# Tuning a minibinder against a bacterial TerD domain-containing protein

The binder, a 92-residue miniprotein, covered a surface made largely of loops on a bacterial TerD domain-containing protein. That surface mixed acidic side chains with asparagines, a few basic residues and exposed hydrophobic groups. All structures and binding outcomes here were computational estimates, with nothing measured experimentally.

Target sequence: MKMGQKISLNQKFSDLSKILLTLEWELNHAVNQKLDLDISIFMADAAKKTKEENFIFYNNPISRCGSIKLKEDHGVGVKEGYNETVALDLSRVPPYIQTLAVTVTIDQADERGQNFAQISKGYLRLIDAAAKKEILSYPFAEHLSAETAIVVTEIYRYKDEWRINAVGSGFKGGLAALCDNYGIETES

Starting binder sequence: MLFDPDAASIDVDFAELERQVRSFSFFVDSDAFLSLKYTDRDGRTWVLRGPLSADRAAELRRLNKDWPDRKPPPPGAREKRVRSGNPTLIEL

Here is the predicted structure of the unmutated complex.
């Protein structure tokens, strides 16, 4: 999948509702510091605005509707294994939620002097949970340098189907910048 | 026992929680809904979630001032909340 591409999830699998999102990355050889990448989901309305209850992140890991659950994977991002896993059930997403923004941040990036230039490979994978089969893979970090946050993809309603957009929008202000982007008030 | 599943709101004693679990963290949204993540003594991770009283929610939001640059609500902005469900406990 390439940045700017839009794909129908329903065309590839009839009745697709349960998806696993997995995040994989490798550090550049010169990097000795551990990077902690976090997935957060902004469940946004038609205006692409997210209420705090719909901001799914490390301290709010389960959506009220039960459509999103963040799972911790004990693997490390330097080696094989999924470091972060998100379970989605699209059938449980309330109708007023039109977009699920899948985002990635580097935890404590400013304190540790870290950014996305420090990874050699970064992939977001979507897996059909019932079939245990990969739907798509998106290399999300290839265009990033000083950024510490990114909107990787948006999964959105279009007519009677779910589609995915490879967004790739990078931000320097970490999770707070993502919150501002989706209308969650943050400390200024 | 950390919570009453039949109660209309969560009433968790953090001193008792600190004695019973390895670690915990929490988030309170602007609608006074708690998400409390904790790791038990056996290393299993759980999420307790549900509504809080307005006074308790305001208190806990102040304690989370350093979470990702989110401002706590002003103390006088409280209102009574109509809760959407009972407290629930979910294993991660």
């Amino acid at each position: 999948m390439k940045m700017g591409q839009k794909i129908s999830l329903n065309q590839k699998f009839s009745d697709l509702s349960k998806i696993l999102l997995t995040l994989e990355w490798e550090l550049n050889h010169a990097v000795n510091q551990k990077l902690d990448l976090d997935i957060s989901i902004f469940m946004a309305d038609a205006a692409k605005k997210t209420k705090e209850e719909n901001f799914i992140f490390y301290n709010n890991p389960i959506s009220r509707c039960g459509s999103i659950k963040l799972k911790e994977d004990h693997g490390v991002g330097v080696k094989e294994g999924y470091n972060e896993t998100v379970a989605l059930d699209l059938s449980r997403v309330p109708p007023y939620i039109q977009t699920l923004a899948v985002t990635v941040t580097i935890d404590q990036a400013d304190e540790r002097g870290q950014n996305f230039a420090q990874i050699s490979k970064g992939y977001l994978r979507l897996i059909d949970a019932a079939a245990k089969k990969e739907i798509l893979s998106y290399p999300f970090a290839e265009h990033l340098s000083a950024e510490t946050a990114i909107v990787v993809t948006e999964i959105y309603r279009y007519k009677d189907e779910w589609r995915i957009n490879a967004v790739g929008s990078g931000f320097k202000g970490g999770l707070a910048a993502l919150c501002d982007n989706y209308g969650i008030e943050t400390e200024s | 026992m950390l919570f009453d599943p039949d109660a209309a709101s969560i009433d968790v004693d953090f001193a008792e929680l600190e004695r019973q679990v390895r670690s915990f963290s929490f988030f309170v949204d602007s609608d006074a809904f708690l998400s409390l993540k904790y790791t038990d003594r056996d290393g299993r991770t759980w999420v307790l979630r549900g509504p809080l009283s307005a006074d308790r929610a305001a208190e806990l939001r102040r304690l989370n001032k350093d979470w990702p640059d989110r401002k706590p609500p002003p103390p006088g902005a409280r209102e009574k909340r109509v809760r959407s469900g009972n407290p629930t406990l979910i294993e991660l």

In the starting model, the binder's strands lay against the target loops from E52 to R64, while a binder loop reached toward target T186 and E187. Each design was built from, and compared with, the best one so far, called the parent.

## 1. D31M, S84W, L92K

Together, D31M, S84W and L92K lowered predicted affinity. Binder D31 had formed a salt bridge with target R64, and binder L92 had rested against target P61, I62 and K69, while binder S84 had no steady partner. The variant could not be placed reliably. Losing the bridge or putting charge on a hydrophobic contact could each have contributed.

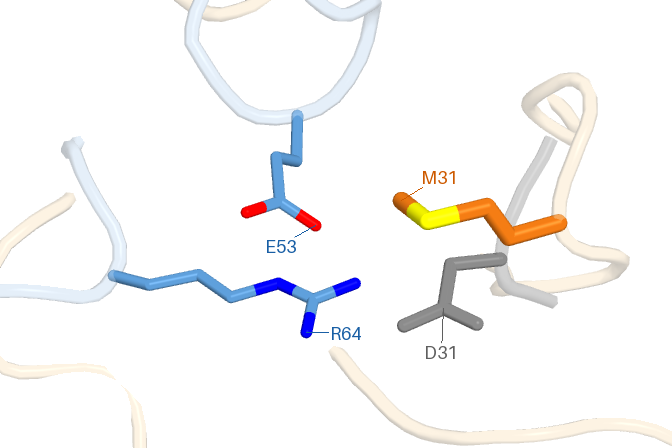
D31M overlaid on the parent's pose near target E53 and R64, with the old side chain gray, the new one orange and target residues blue. Each close-up shows one of several predicted models, with close polar atoms joined by dashes; the discussion ignores those that don't recur across predictions.

## 2. F27H, V28H, P68V

The design with F27H, V28H and P68V was predicted to bind worse, and its position was uncertain. Binder F27 had packed against target F57, N59 and N60, whereas binder V28 and P68 only grazed the target. That made the more polar ring at 27 a reasonable suspect, though it was not tested alone.

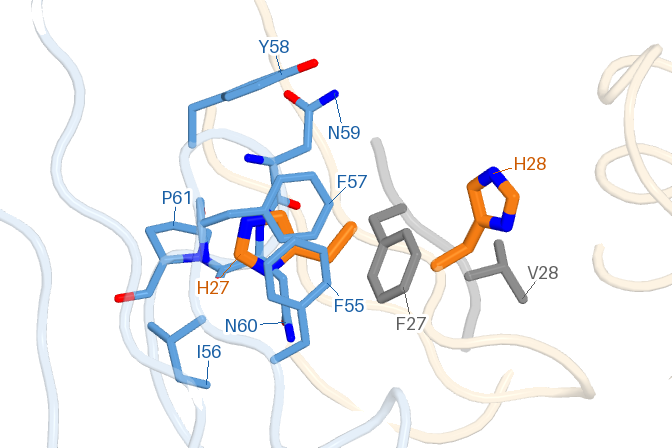
F27H and V28H on the parent's pose, beside target F55 through P61.

## 3. P5A, R70Q, K71R

P5A, R70Q and K71R were predicted to be tolerated, leaving affinity about unchanged. Binder position 70 lost its salt bridge to target E52, position 71 lost contact with target E187, and position 5 stayed out of the interface. Those contacts seemed dispensable in this setting. The starting design remained the parent.

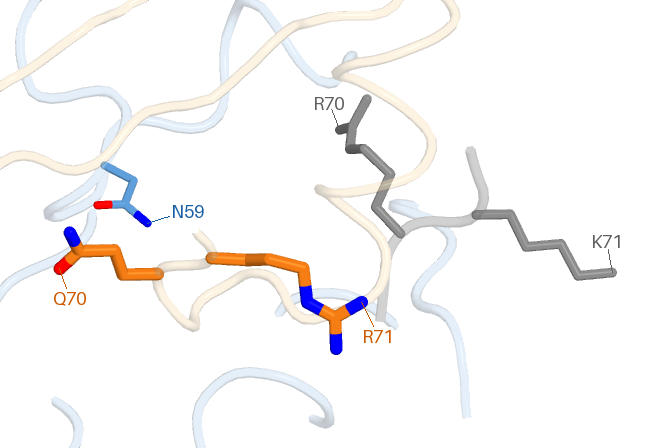
K71R and R70Q near target N59, with the parent overlaid on the new pose.

## 4. S25E, D29S, R61Y

Predicted affinity fell with S25E, D29S and R61Y. Binder S25 had hydrogen-bonded to target N59, and binder D29 and R61 had formed salt bridges with target R64 and E52, respectively. No dependable pose emerged. Neither serine nor tyrosine could preserve those charge pairs, which may explain the loss.

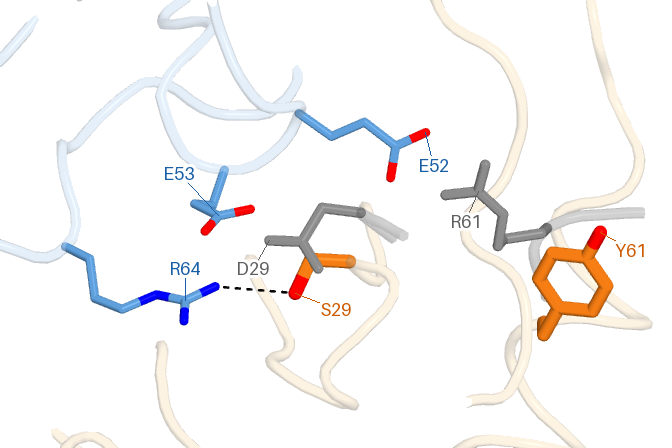
D29S and R61Y with target E52, E53 and R64.

## 5. D69R

D69R was predicted to be advantageous, and this design became the parent. Binder D69 had touched target T186 and E187, with a backbone hydrogen bond to the latter. Arginine kept only the packing against E187, but neighboring binder P68 gained contact with target A176. A positive charge probably suited this acidic region better, even without a salt bridge.

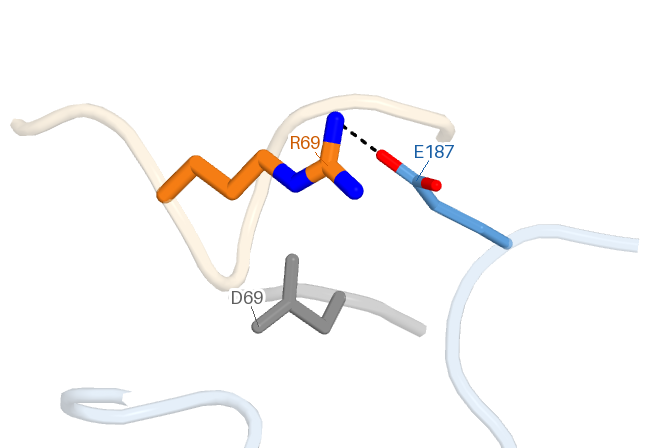
D69R beside target E187, with the parent overlaid on the new pose.

## 6. F33Q

With F33Q, predicted affinity was lower. The binder's phenylalanine had lain against target R64, which glutamine hardly reached. Binder F27 also lost contact with target E52, and a salt bridge gained between binder D31 and target R64 did not compensate. An aromatic face likely gave the arginine a better packing surface.

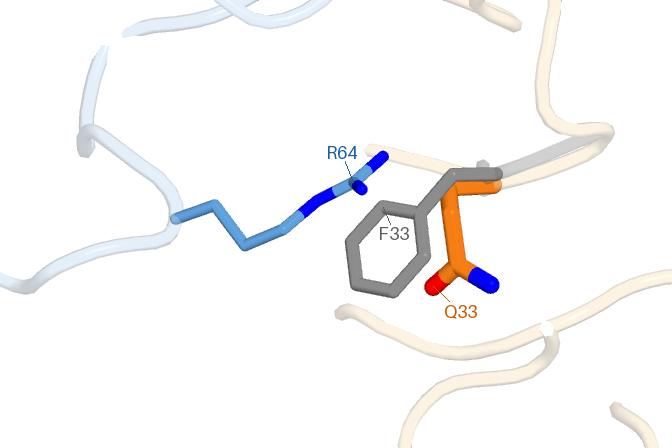
F33Q next to target R64.

## 7. R69E

R69E was predicted to be damaging. Binder R69 had packed against target E187, and the glutamate variant had no trustworthy placement. Repulsion between acidic side chains would fit both this result and the earlier gain from replacing aspartate.

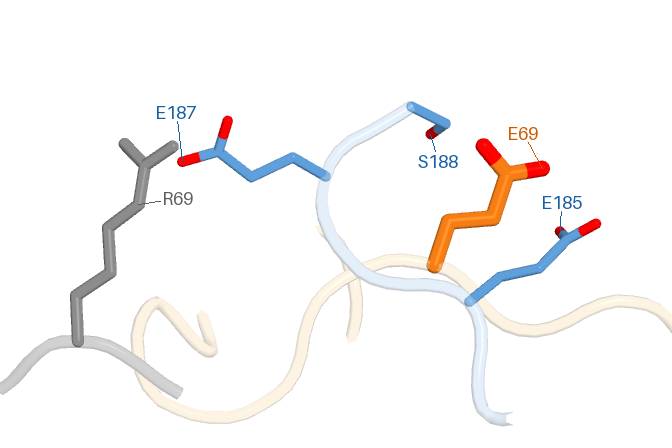
R69E on the parent's pose, near target E185, E187 and S188.

## 8. F33L

The F33L design was predicted to bind worse. With leucine replacing the ring that had covered target R64, the binding arrangement became uncertain. Taken with F33Q, this suggested that binder position 33 needed a flat aromatic shape, and that hydrophobicity alone was insufficient.

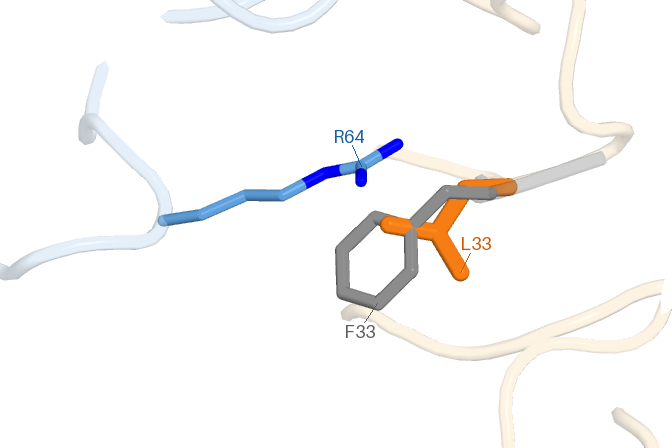
F33L next to target R64.

## 9. R61K, R69K, K71R

Combining R61K, R69K and K71R lowered predicted affinity. Binder K61 kept the salt bridge to target E52, but binder K69 left target E187 and only brushed Y58. In this parent, binder K71 had packed against target D38, Y58 and D107 and bridged to D38. Arginine there bridged to target D38 and E72 but lost the packing. Since every charge was preserved, side-chain shape apparently mattered too.

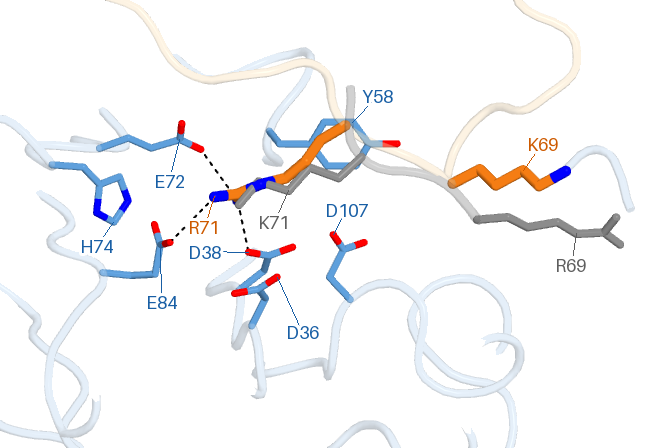
K71R and R69K among target residues including D38, Y58, E72 and D107.

## 10. S35Q, T45K, R49Q

S35Q, T45K and R49Q were predicted to be severely damaging, and the complex could not be modelled with confidence. Binder S35 had hydrogen-bonded to the target backbone at N59, binder R49 had done so at I62 and S63, and binder T45 had touched target E72. Bonds to backbone demand precise reach, which the glutamines may have lacked.

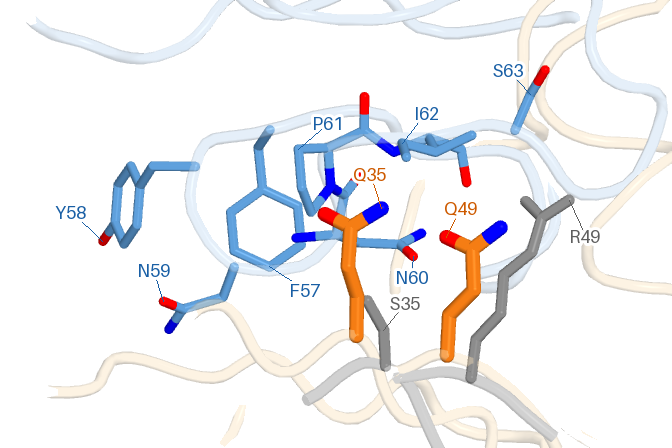
R49Q and S35Q on the parent's pose, along target F57 through S63.

## 11. S30V

S30V alone made predicted affinity much lower. Binder S30 sat in a loop and made a backbone hydrogen bond with target E52, but the variant gave no reliable pose. Branched valine may have crowded the site or disfavored the loop shape behind that bond.

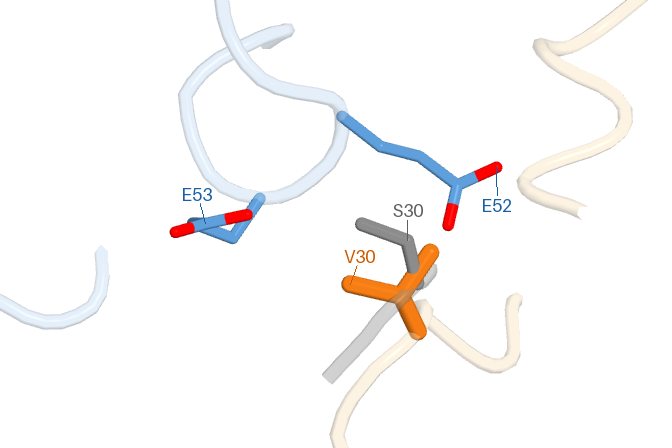
S30V beside target E52 and E53.

## 12. K65R, W67L, K71R

The design carrying K65R, W67L and K71R was predicted to bind worse. Binder W67 had contacted target F55, F57, C179 and I184, with a backbone hydrogen bond to Y58, whereas leucine reached only the phenylalanines. Neither new arginine found a steady partner, so the bridge from binder 71 to target D38 disappeared. Binder P68 also left target A176. Reduced hydrophobic coverage was one plausible cause among several.

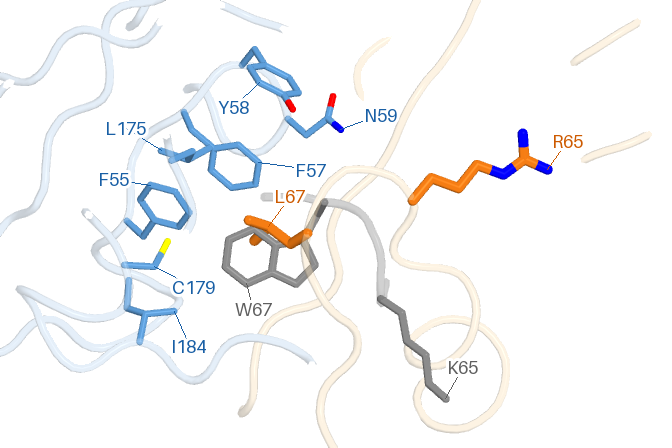
W67L and K65R with target residues including F55, F57, C179 and I184.

## 13. S30H

Predicted affinity dropped with S30H. The pose was too uncertain to show whether the backbone bond to target E52 survived. Histidine cost less than valine had, but both results suggested that this binder loop preferred a small residue.

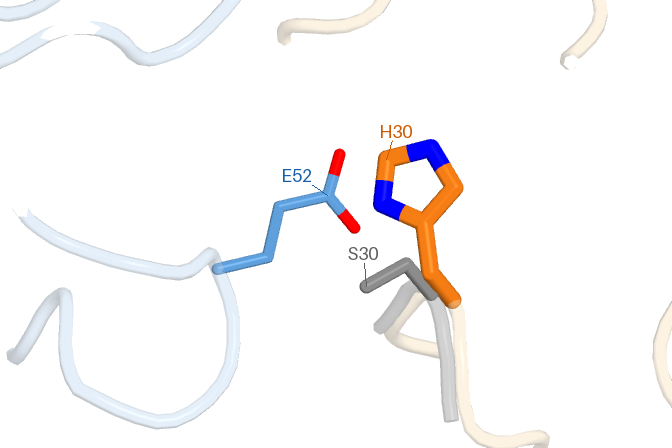
S30H beside target E52.

## 14. D6N, V12I, P68I

D6N, V12I and P68I raised predicted affinity, and all were carried forward. Binder I68 kept proline's contacts with target A176 and T186, adding packing against L175 and a backbone hydrogen bond to Y58. Binder W67 and R69 gained backbone bonds to target N59 as binder S35 lost its bond there, and binder D31 bridged to target R64.

Unlike proline, isoleucine offers a backbone NH and more conformational freedom, which may have helped seat the loop. Binder positions 6 and 12 made no steady contacts, but their contribution could not be excluded.

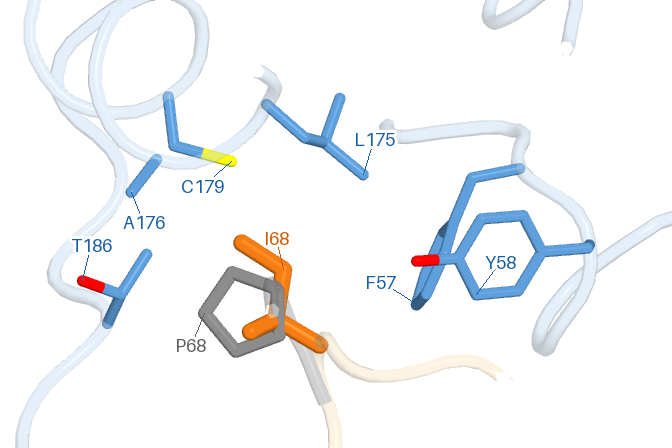
P68I with target residues including Y58, L175, A176 and T186.

## 15. R49K, W67Y, E91N

With R49K, W67Y and E91N, the design was predicted to bind far worse and lacked a credible pose. Binder R49 had bonded to the backbone of target I62 and S63, and binder W67 had covered target F55, F57, I184 and T186. Binder E91 had scarcely met target K69. Lysine lacks arginine's broad hydrogen-bonding group and tyrosine is smaller than tryptophan, so either could have weakened an anchor.

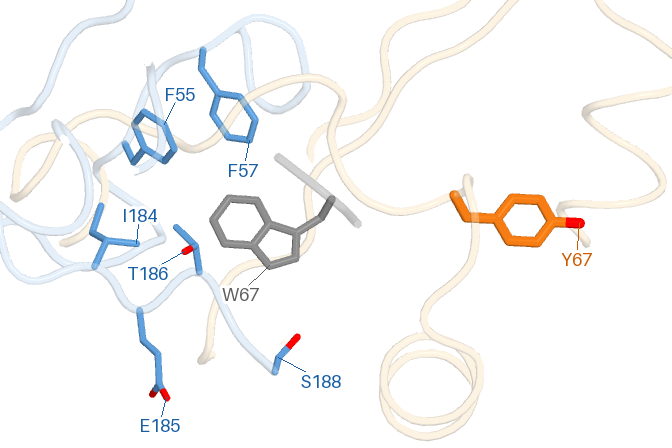
W67Y on the parent's pose, near target residues including F55, F57, I184 and T186.

## 16. V28F, D29I, R70V

Predicted affinity was far lower after V28F, D29I and R70V. Binder D29 had paired with target R64, while binder R70 by now bridged to target D38 and packed against Y58 and D107. Binder V28 had only skimmed target E52. The variant's placement was unresolved, but removing both charged partners probably hurt on so polar a surface.

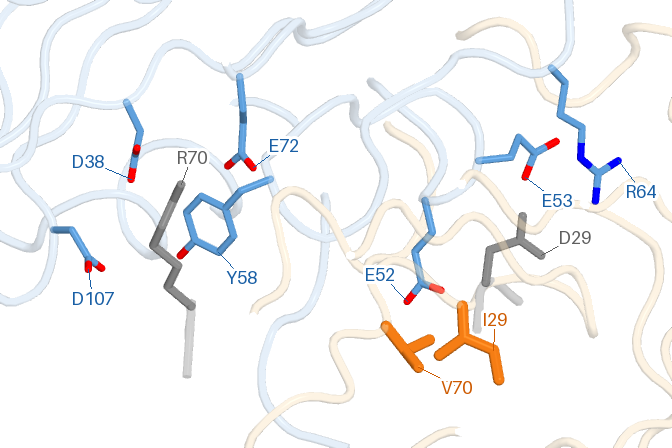
R70V and D29I on the parent's pose, with target residues including D38, Y58, R64 and D107.

## 17. L92E

L92E was predicted to be strongly damaging. The binder's terminal leucine had nestled against target P61, I62 and K69, and no convincing complex emerged with glutamate. Despite the nearby lysine, this patch appeared to need nonpolar packing, consistent with the earlier design containing L92K.

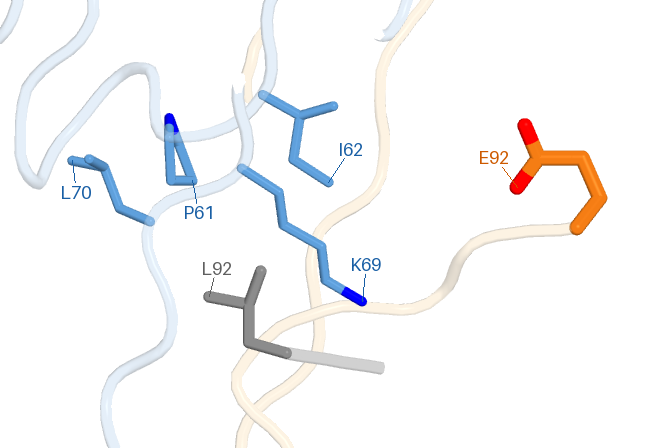
L92E on the parent's pose, near target P61, I62, K69 and L70.

## 18. P51S

The P51S design was predicted to bind far better and was kept. Neither residue at this binder strand position made steady target contact, although binder R70 gained a backbone hydrogen bond to target Y58. The contacts did not readily explain so large a gain. Removing proline may have relaxed the strand.

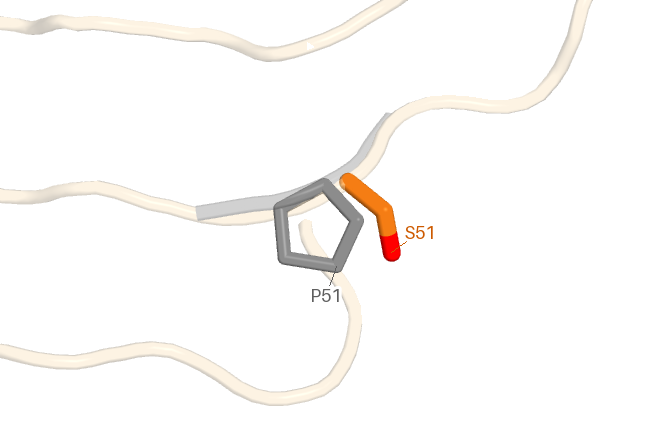
P51S, with no target residue close enough to be drawn.

## What this target wants from a binder

The best design carried D6N, V12I, P51S, P68I and D69R. Its predicted affinity was far higher than the starting design's, and its interface was modelled confidently.

Final binder sequence: MLFDPNAASIDIDFAELERQVRSFSFFVDSDAFLSLKYTDRDGRTWVLRGSLSADRAAELRRLNKDWIRRKPPPPGAREKRVRSGNPTLIEL

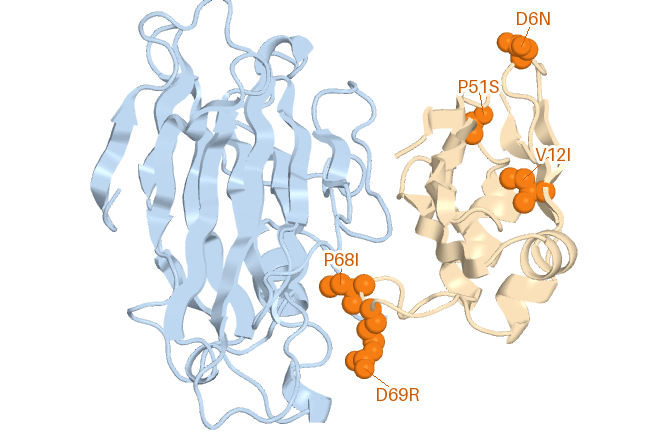
The whole final complex, with the target pale blue, the binder pale orange and side chains changed from the start as orange spheres.

The predictions favored an aromatic ring at binder 33 against target R64, a small serine at binder 30 beside target E52, and leucine at binder 92 over target P61 and I62. They also favored arginine at binder 69, which ended up paired with target E111, and serine over proline at binder 51. Single substitutions supported each of these.

Evidence from combined substitutions was less direct. It favored binder F27, W67 and I68 for hydrophobic packing, and binder S25, S35 and R49 for hydrogen bonds along target N59 to I62. It also supported complementary charges, with binder D29 facing target R64, binder R61 facing target E52, and binder R70 facing target D38 and E72.

The predictions argued against acidic residues at binder 69 or 92, extra bulk at 30, and giving up the large aromatics. Even exchanges between lysine and arginine could not be assumed harmless.